# Mutating a minibinder against auracyanin

The target is auracyanin from Chloroflexia: MFSKVRTLMAGVAVVGAFALSACGGGGGGGGGGGLTLDTGDAISFKETSLSAAANTPVTLTYNNKSAGLQHNFVLVKGGDDVAAEVNTAGQGEADYVPKGNENVLAAGTVLDSGKSETINIPALPAGTYTYICTFPAHYDAGMKGTLTVK

The starting binder is: SLRDEFKEVIERFKEMGEDYRPYIQTFEAALEQGMDEEQLEKLLRTIKRLEKDYRKKLLRRKKQ

Computed backbone of the complex, before any changes:
Amino acid sequence: MFSKVRTLMAGVAVVGAFALSACGGGGGGGGGGGLTLDTGDAISFKETSLSAAANTPVTLTYNNKSAGLQHNFVLVKGGDDVAAEVNTAGQGEADYVPKGNENVLAAGTVLDSGKSETINIPALPAGTYTYICTFPAHYDAGMKGTLTVK
Amino acid sequence: SLRDEFKEVIERFKEMGEDYRPYIQTFEAALEQGMDEEQLEKLLRTIKRLEKDYRKKLLRRKKQ
């Protein structure tokens, strides 16, 4: 009675080459320089014009330096018409940011006075973009700025 | 005056409940900031529309 161990090394490597872009995210991040945005003393951004490099993710440090106001940050795809639409749509949400809105490119939370947060801005094509505060009536008060991507 | 009208509406807003406190914060800050007439007129239109919507809600509850 003979039992033979057969080594079955069928090297059938079904490596599904559909592991798309095994781009494990290029080592964890674009090393792009960061942006800083402070709120002003009242219903305003201190900086109303920001610049970023095209096709490069950037990290925004958003600081609410107001003396008692709540503020957020919402970056929109487009100018004033888009910003107004996003602001209006956000008023029905607890955080004032419309969910699933394709025109919202990046958004933060409602920050209390003295708080900060980091907001990730995706790689964007060259262009002009608008950022706003959607806290009730802040956009109507003129709280907006321009991000120039070039 | 536009500022006096704005103050009167803000006072009525304080009676409208907690859902409107963020708007009161904004409107009071607008007065303290010294916003120009065009900006104040825009905010006043917002306040008046919100007050009108609130009163419609009260009427609907009364009819229930």

All structures and outcomes here are computational predictions, not measured results.

## 1. What does Q25K/F27R do?

It is expected to reduce affinity sharply. In the parent's second helix, Gln25 rests against the target's Phe135, and Phe27 grazes the target's Ala137. The variant has no reliable docked structure. Positive charges may suit this nonpolar loop poorly, but either mutation could be responsible.

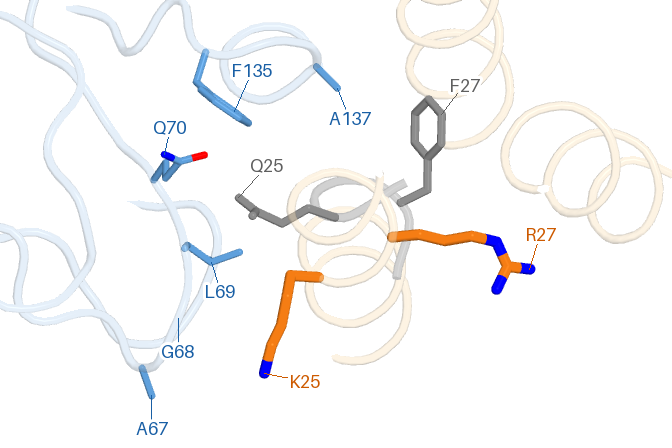
Q25K/F27R near the target's Phe135 and Ala137, with old side chains gray, new ones orange and target residues blue. Dashes in these pictures mark polar contacts in a single prediction; the text follows the consensus of the predictions, so the two can differ.

## 2. How does P22I/T26K fare?

The calculation strongly disfavors it. The binder's Pro22 lies against the target's Phe135 and Pro136, while its Thr26 hydrogen-bonds to the Pro136 backbone and to His138. No dependable pose emerges, though a long lysine seems unlikely to reproduce the bonds of threonine's short hydroxyl side chain.

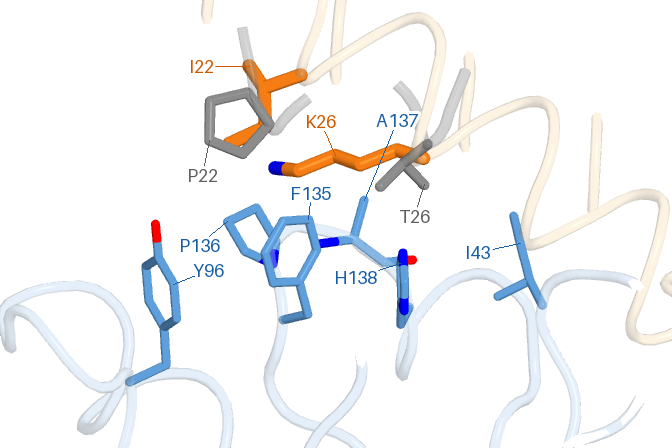
P22I/T26K laid onto the parent's pose, near the target's Phe135, Pro136 and His138.

## 3. What happens with Y23K/K42E?

This pair is predicted to be very damaging. The parent's Tyr23 covers the target's Pro136 and Ala137 and hydrogen-bonds to its Gln91. Lys42, on the binder's third helix, skims the target's Asp140. The variant's placement is uncertain, but losing the ring and putting an acid beside aspartate could each hurt.

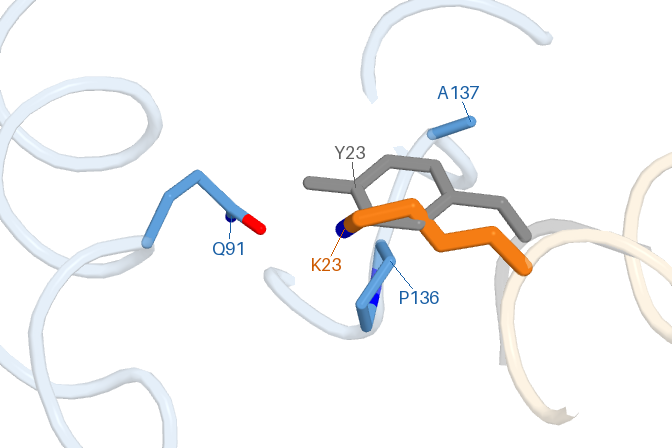
Y23K laid onto the parent's pose, beside the target's Gln91, Pro136 and Ala137.

## 4. How does P22A/A30R compare with the parent?

It underperforms badly in silico and cannot be placed with confidence. Alanine at binder position 22 offers less surface to the target's Phe135 and Pro136. The binder's Ala30 just reaches the target's Ile43, where arginine might be crowded.

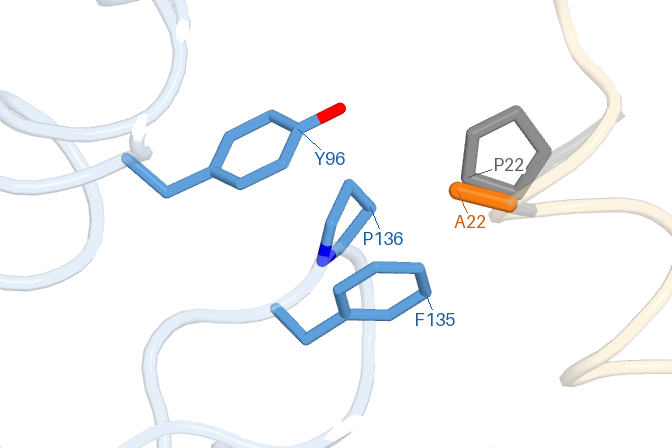
P22A beside the target's Tyr96, Phe135 and Pro136.

## 5. What is the effect of T26S/Q33N?

Affinity is expected to fall. The binder's Ser26 keeps threonine's hydrogen bonds but, lacking the methyl group, stops packing against the target's Ala137 and His138. The parent's Gln33 leans on the target's Ala42 and bonds to its Ile43 backbone, whereas the shorter Asn33 only brushes Asp41, Ala67 and Leu69. The binder's Leu43 also loses its packing with the target's Asp140.

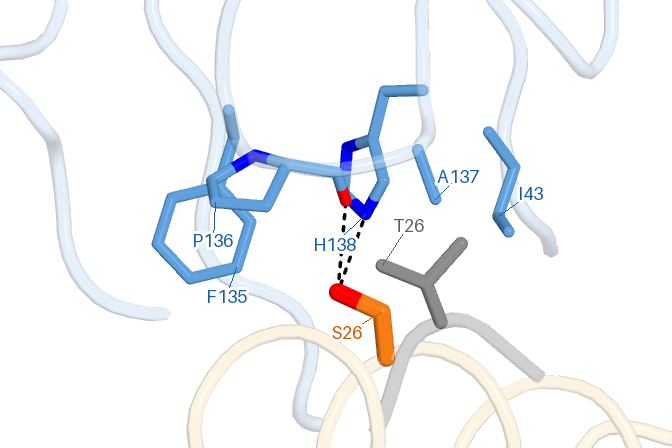
T26S beside the target's Pro136, Ala137 and His138.

## 6. Where does Y23P/Q33E lead?

The calculation disfavors it and finds no trustworthy pose. Proline removes the binder's Tyr23 ring and may distort the helix. Glutamate at binder position 33 lacks glutamine's hydrogen-bond donor and would sit near the target's acidic Asp41.

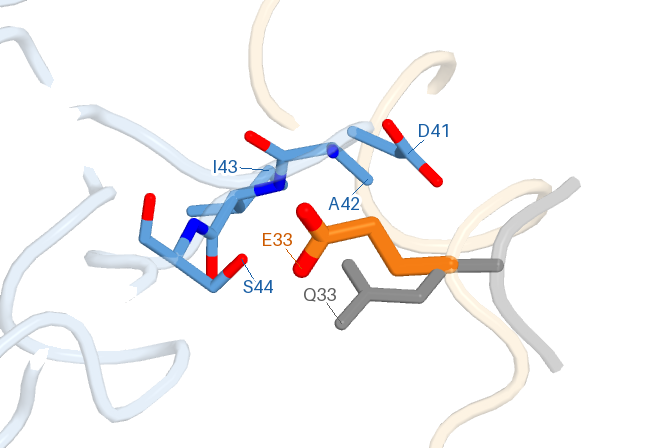
Q33E laid onto the parent's pose, near the target's Asp41, Ala42 and Ile43.

## 7. What comes of T26S/Q39T?

The pair is predicted to be tolerated, with no clear gain, so the parent stays. The binder's Ser26 again preserves the hydrogen bonds. On the third helix, Thr39 packs against the target's Ala141, where Gln39 bonded to the backbone. The binder's Phe27 settles onto the target's Ala137, while its Met35 leaves Ala141. This result hints that Q33N was the costlier mutation in variant 5.

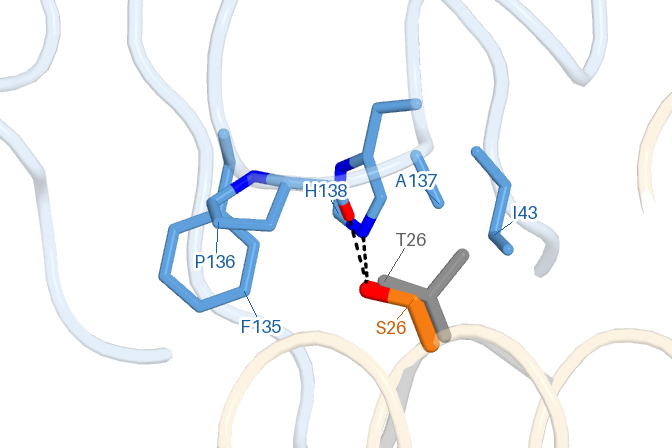
T26S with the target's Pro136, Ala137 and His138.

## 8. How does the calculation treat P22Y/Q39M?

It disfavors the variant, whose docking is uncertain. Tyrosine may be too bulky where the binder's Pro22 meets the target's Phe135 and Pro136. Methionine cannot donate Gln39's hydrogen bond to the target's Ala141, although variant 7 managed without it.

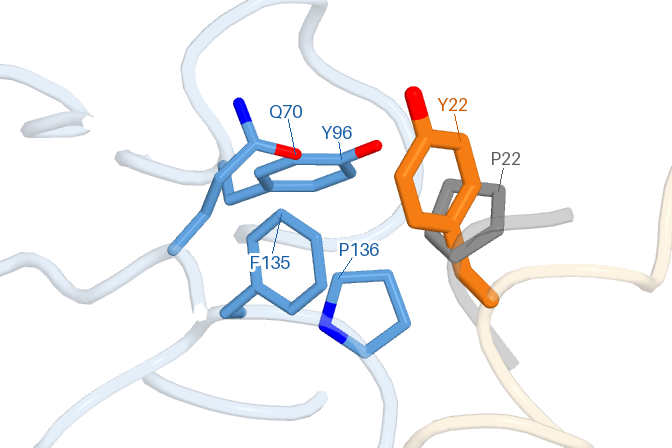
P22Y laid onto the parent's pose, near the target's Tyr96, Phe135 and Pro136.

## 9. What does P22L/T46K change?

It is expected to reduce affinity, and no convincing complex results. The parent's Thr46, on the third helix, hydrogen-bonds to the target's Asp140. Lysine complements that charge but may be too long. Proline is also replaced again, so the cause remains open.

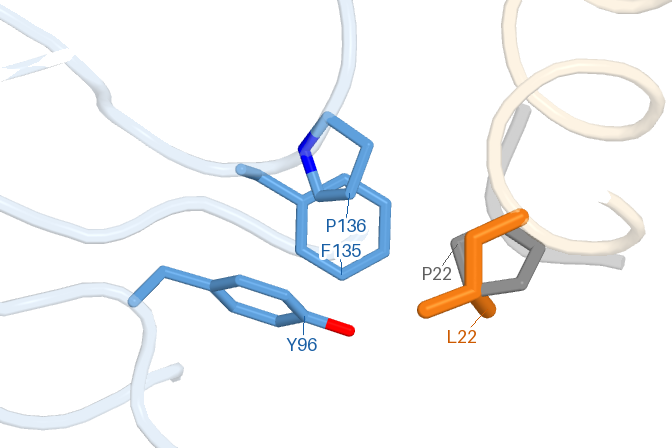
P22L beside the target's Tyr96, Phe135 and Pro136.

## 10. How does P22Y/Q33W perform?

It underperforms in silico, without a settled pose. Large rings replace the binder's Pro22, beside the target's Phe135, and its Gln33, beside Ala42 and Ile43. Every variant lacking Pro22 has done worse, suggesting that its compact ring fits well, though it never changed alone.

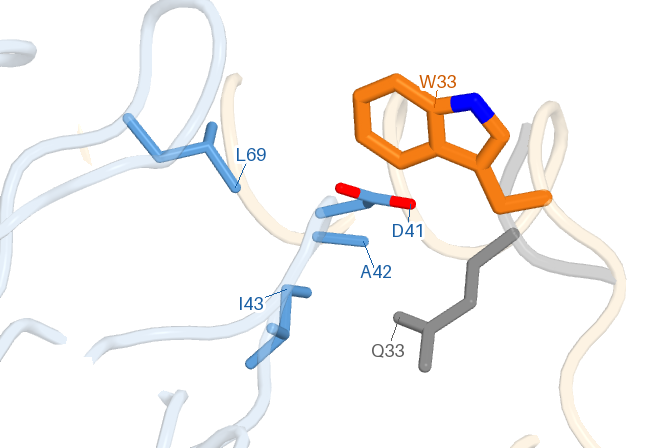
Q33W laid onto the parent's pose, near the target's Ala42, Ile43 and Leu69.

## 11. What follows from Y23R/T46E?

The combination is predicted to be damaging. Arginine removes the binder's aromatic cover over the target's Pro136, and glutamate turns the binder's hydrogen-bond partner for Asp140 into a like charge. Both are plausible costs, but the pose is too uncertain to confirm either.

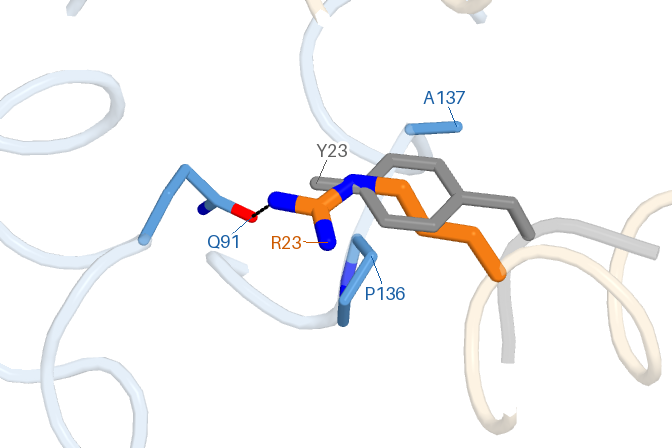
Y23R beside the target's Gln91, Pro136 and Ala137.

## 12. What does Q33K/L43M do?

It is expected to enhance affinity greatly and becomes the parent. The binder's Lys33 donates a hydrogen bond to the target's Ala42 backbone, replacing glutamine's bond to Ile43. Its flexible Met43 keeps leucine's packing against the target's Asp140 and Ala141 and also reaches Ala137.

The binder shifts. On its third helix, Thr46 now presses on the target's Pro136 and Ala137, and Ile47 on Ala137. On its second, Pro22 leaves Pro136, Tyr23 leaves Ala137, and Thr26 loses its bond to the Pro136 backbone. Closer third-helix packing may outweigh those losses, but neither mutation can be credited alone.

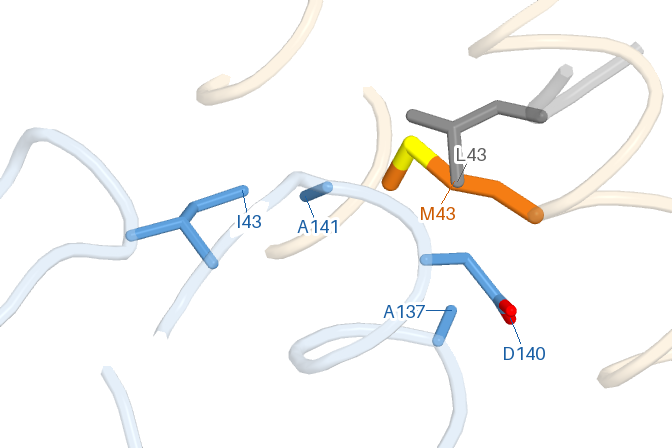
L43M beside the target's Ala137, Asp140 and Ala141.

## 13. How does I24V/L50I fare?

It is strongly disfavored by the calculation and yields no reliable pose. The parent's Ile24 has no lasting target contact, while its Leu50 lies against the target's Pro136. Isoleucine branches closer to the backbone and may fit there poorly, or valine may alter the binder's own packing.

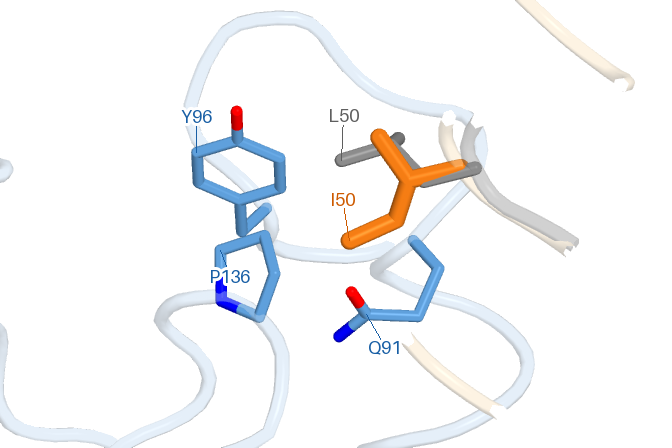
L50I laid onto the parent's pose, near the target's Gln91, Tyr96 and Pro136.

## 14. What happens with M35L/Q39T?

This variant outperforms the parent in silico and replaces it. Leu35, in the binder's loop, rests on the target's Ala141 as methionine did, and Thr39 only grazes Asp140 and Ala141, like glutamine before it. Elsewhere, the binder's Lys33 gains a hydrogen bond to the target's Ile43 backbone, while its Tyr54 loses one to the target's Tyr96. These contacts do not clearly explain the gain.

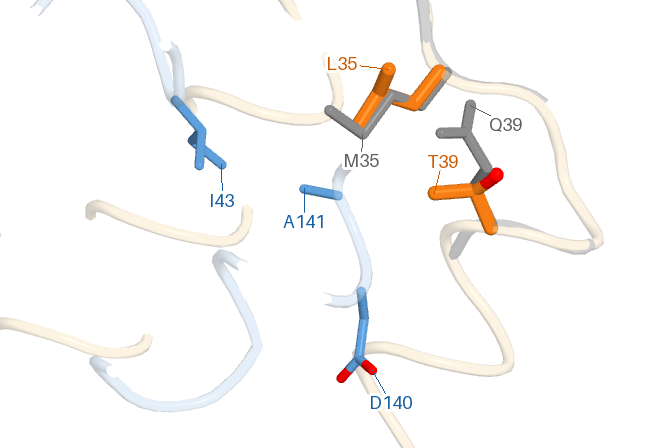
M35L/Q39T near the target's Ile43, Asp140 and Ala141.

## 15. What is the effect of T26S/E38R?

Predicted affinity is essentially unchanged, and the parent is kept. The binder's Ser26 still hydrogen-bonds to the target's His138 but gives up threonine's packing there. Neither glutamate nor arginine at binder position 38 holds a target contact. The binder's Lys33 loses its bond to the target's Ile43 backbone at no evident net cost.

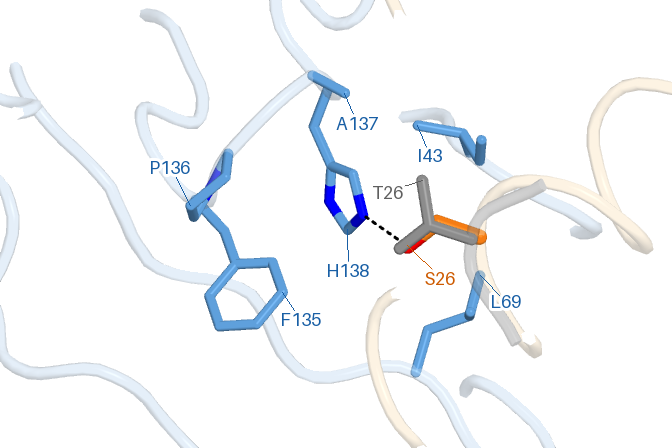
T26S near the target's Ile43, Pro136 and His138.

## 16. How does T26S/K33E compare with the parent?

It is predicted to be highly damaging. The binder's Glu33 still touches the target's Ala42 but cannot donate lysine's bond to the Ile43 backbone. The pose moves: the binder's Ser26 bonds to the target's Pro136 backbone as well as His138, and its Pro22, Tyr23 and Phe27 gain contacts. Meanwhile, its Leu35, Lys42 and Met43 lose their packing against the target's Ala141, Asp140 and Ala137, respectively.

Since T26S was tolerated in variant 15, K33E is the likelier cause. That variant also lacked the Ile43 bond, so negative charge near the target's Asp41 may matter more than the lost bond.

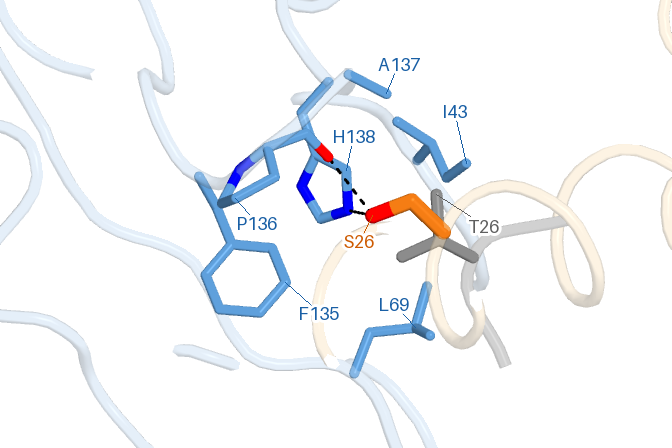
T26S beside the target's Phe135, Pro136 and His138.

## 17. What comes of K33E/L50I?

A large drop in affinity is expected, and the binder finds no dependable position. It again has an acid facing the target's Ala42 and Ile43, and an altered side chain over the target's Pro136. Each mutation has already appeared in a strongly disfavored variant, so their shares cannot be separated.

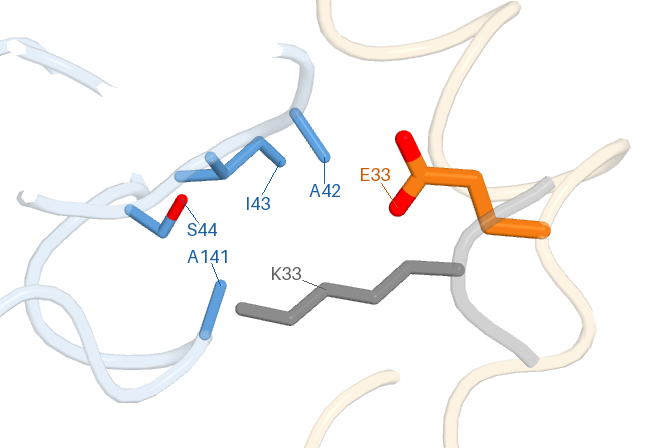
K33E laid onto the parent's pose, near the target's Ala42, Ile43 and Ser44.

## What does auracyanin want from a binder?

The best design is variant 14, carrying Q33K/M35L/Q39T/L43M: SLRDEFKEVIERFKEMGEDYRPYIQTFEAALEKGLDEETLEKMLRTIKRLEKDYRKKLLRRKKQ

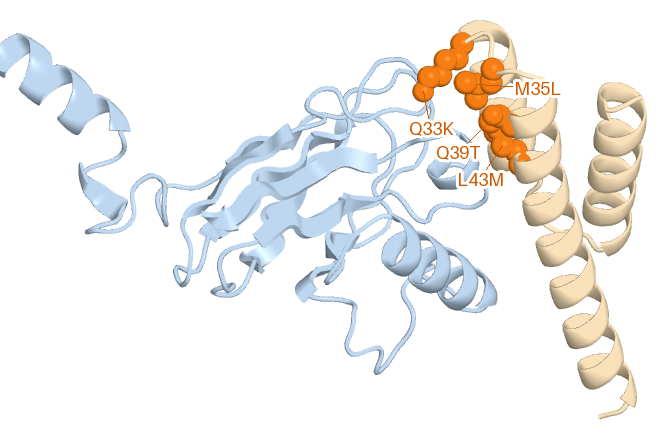
The final complex, with the target pale blue, the binder pale orange and side chains that differ from the start as orange spheres.

This design has a confidently modelled interface and far outperforms the start in silico. The predictions favor nonpolar cover along the target's stretch from Phe135 to Ala141. The binder's Pro22 meets Phe135, Tyr23 and Leu50 meet Pro136, Met43 and Ile47 meet Ala137, and Leu35 and Met43 meet Ala141. Nearby, the binder's small Ala29 sits against the target's Ile43 and Leu69.

Among polar groups, they favor a short hydroxyl side chain, threonine or serine, at binder position 26 for the target's His138, and Thr46 and Lys42 beside the target's Asp140. At binder position 33 they favor lysine, a long, positive donor that reaches the target's backbone at Ala42 and Ile43.

They disfavor glutamate at binder positions 33, 42 and 46, and replacing Pro22, Tyr23 or Leu50. Because every variant paired its mutations, these preferences for individual residues remain inferences.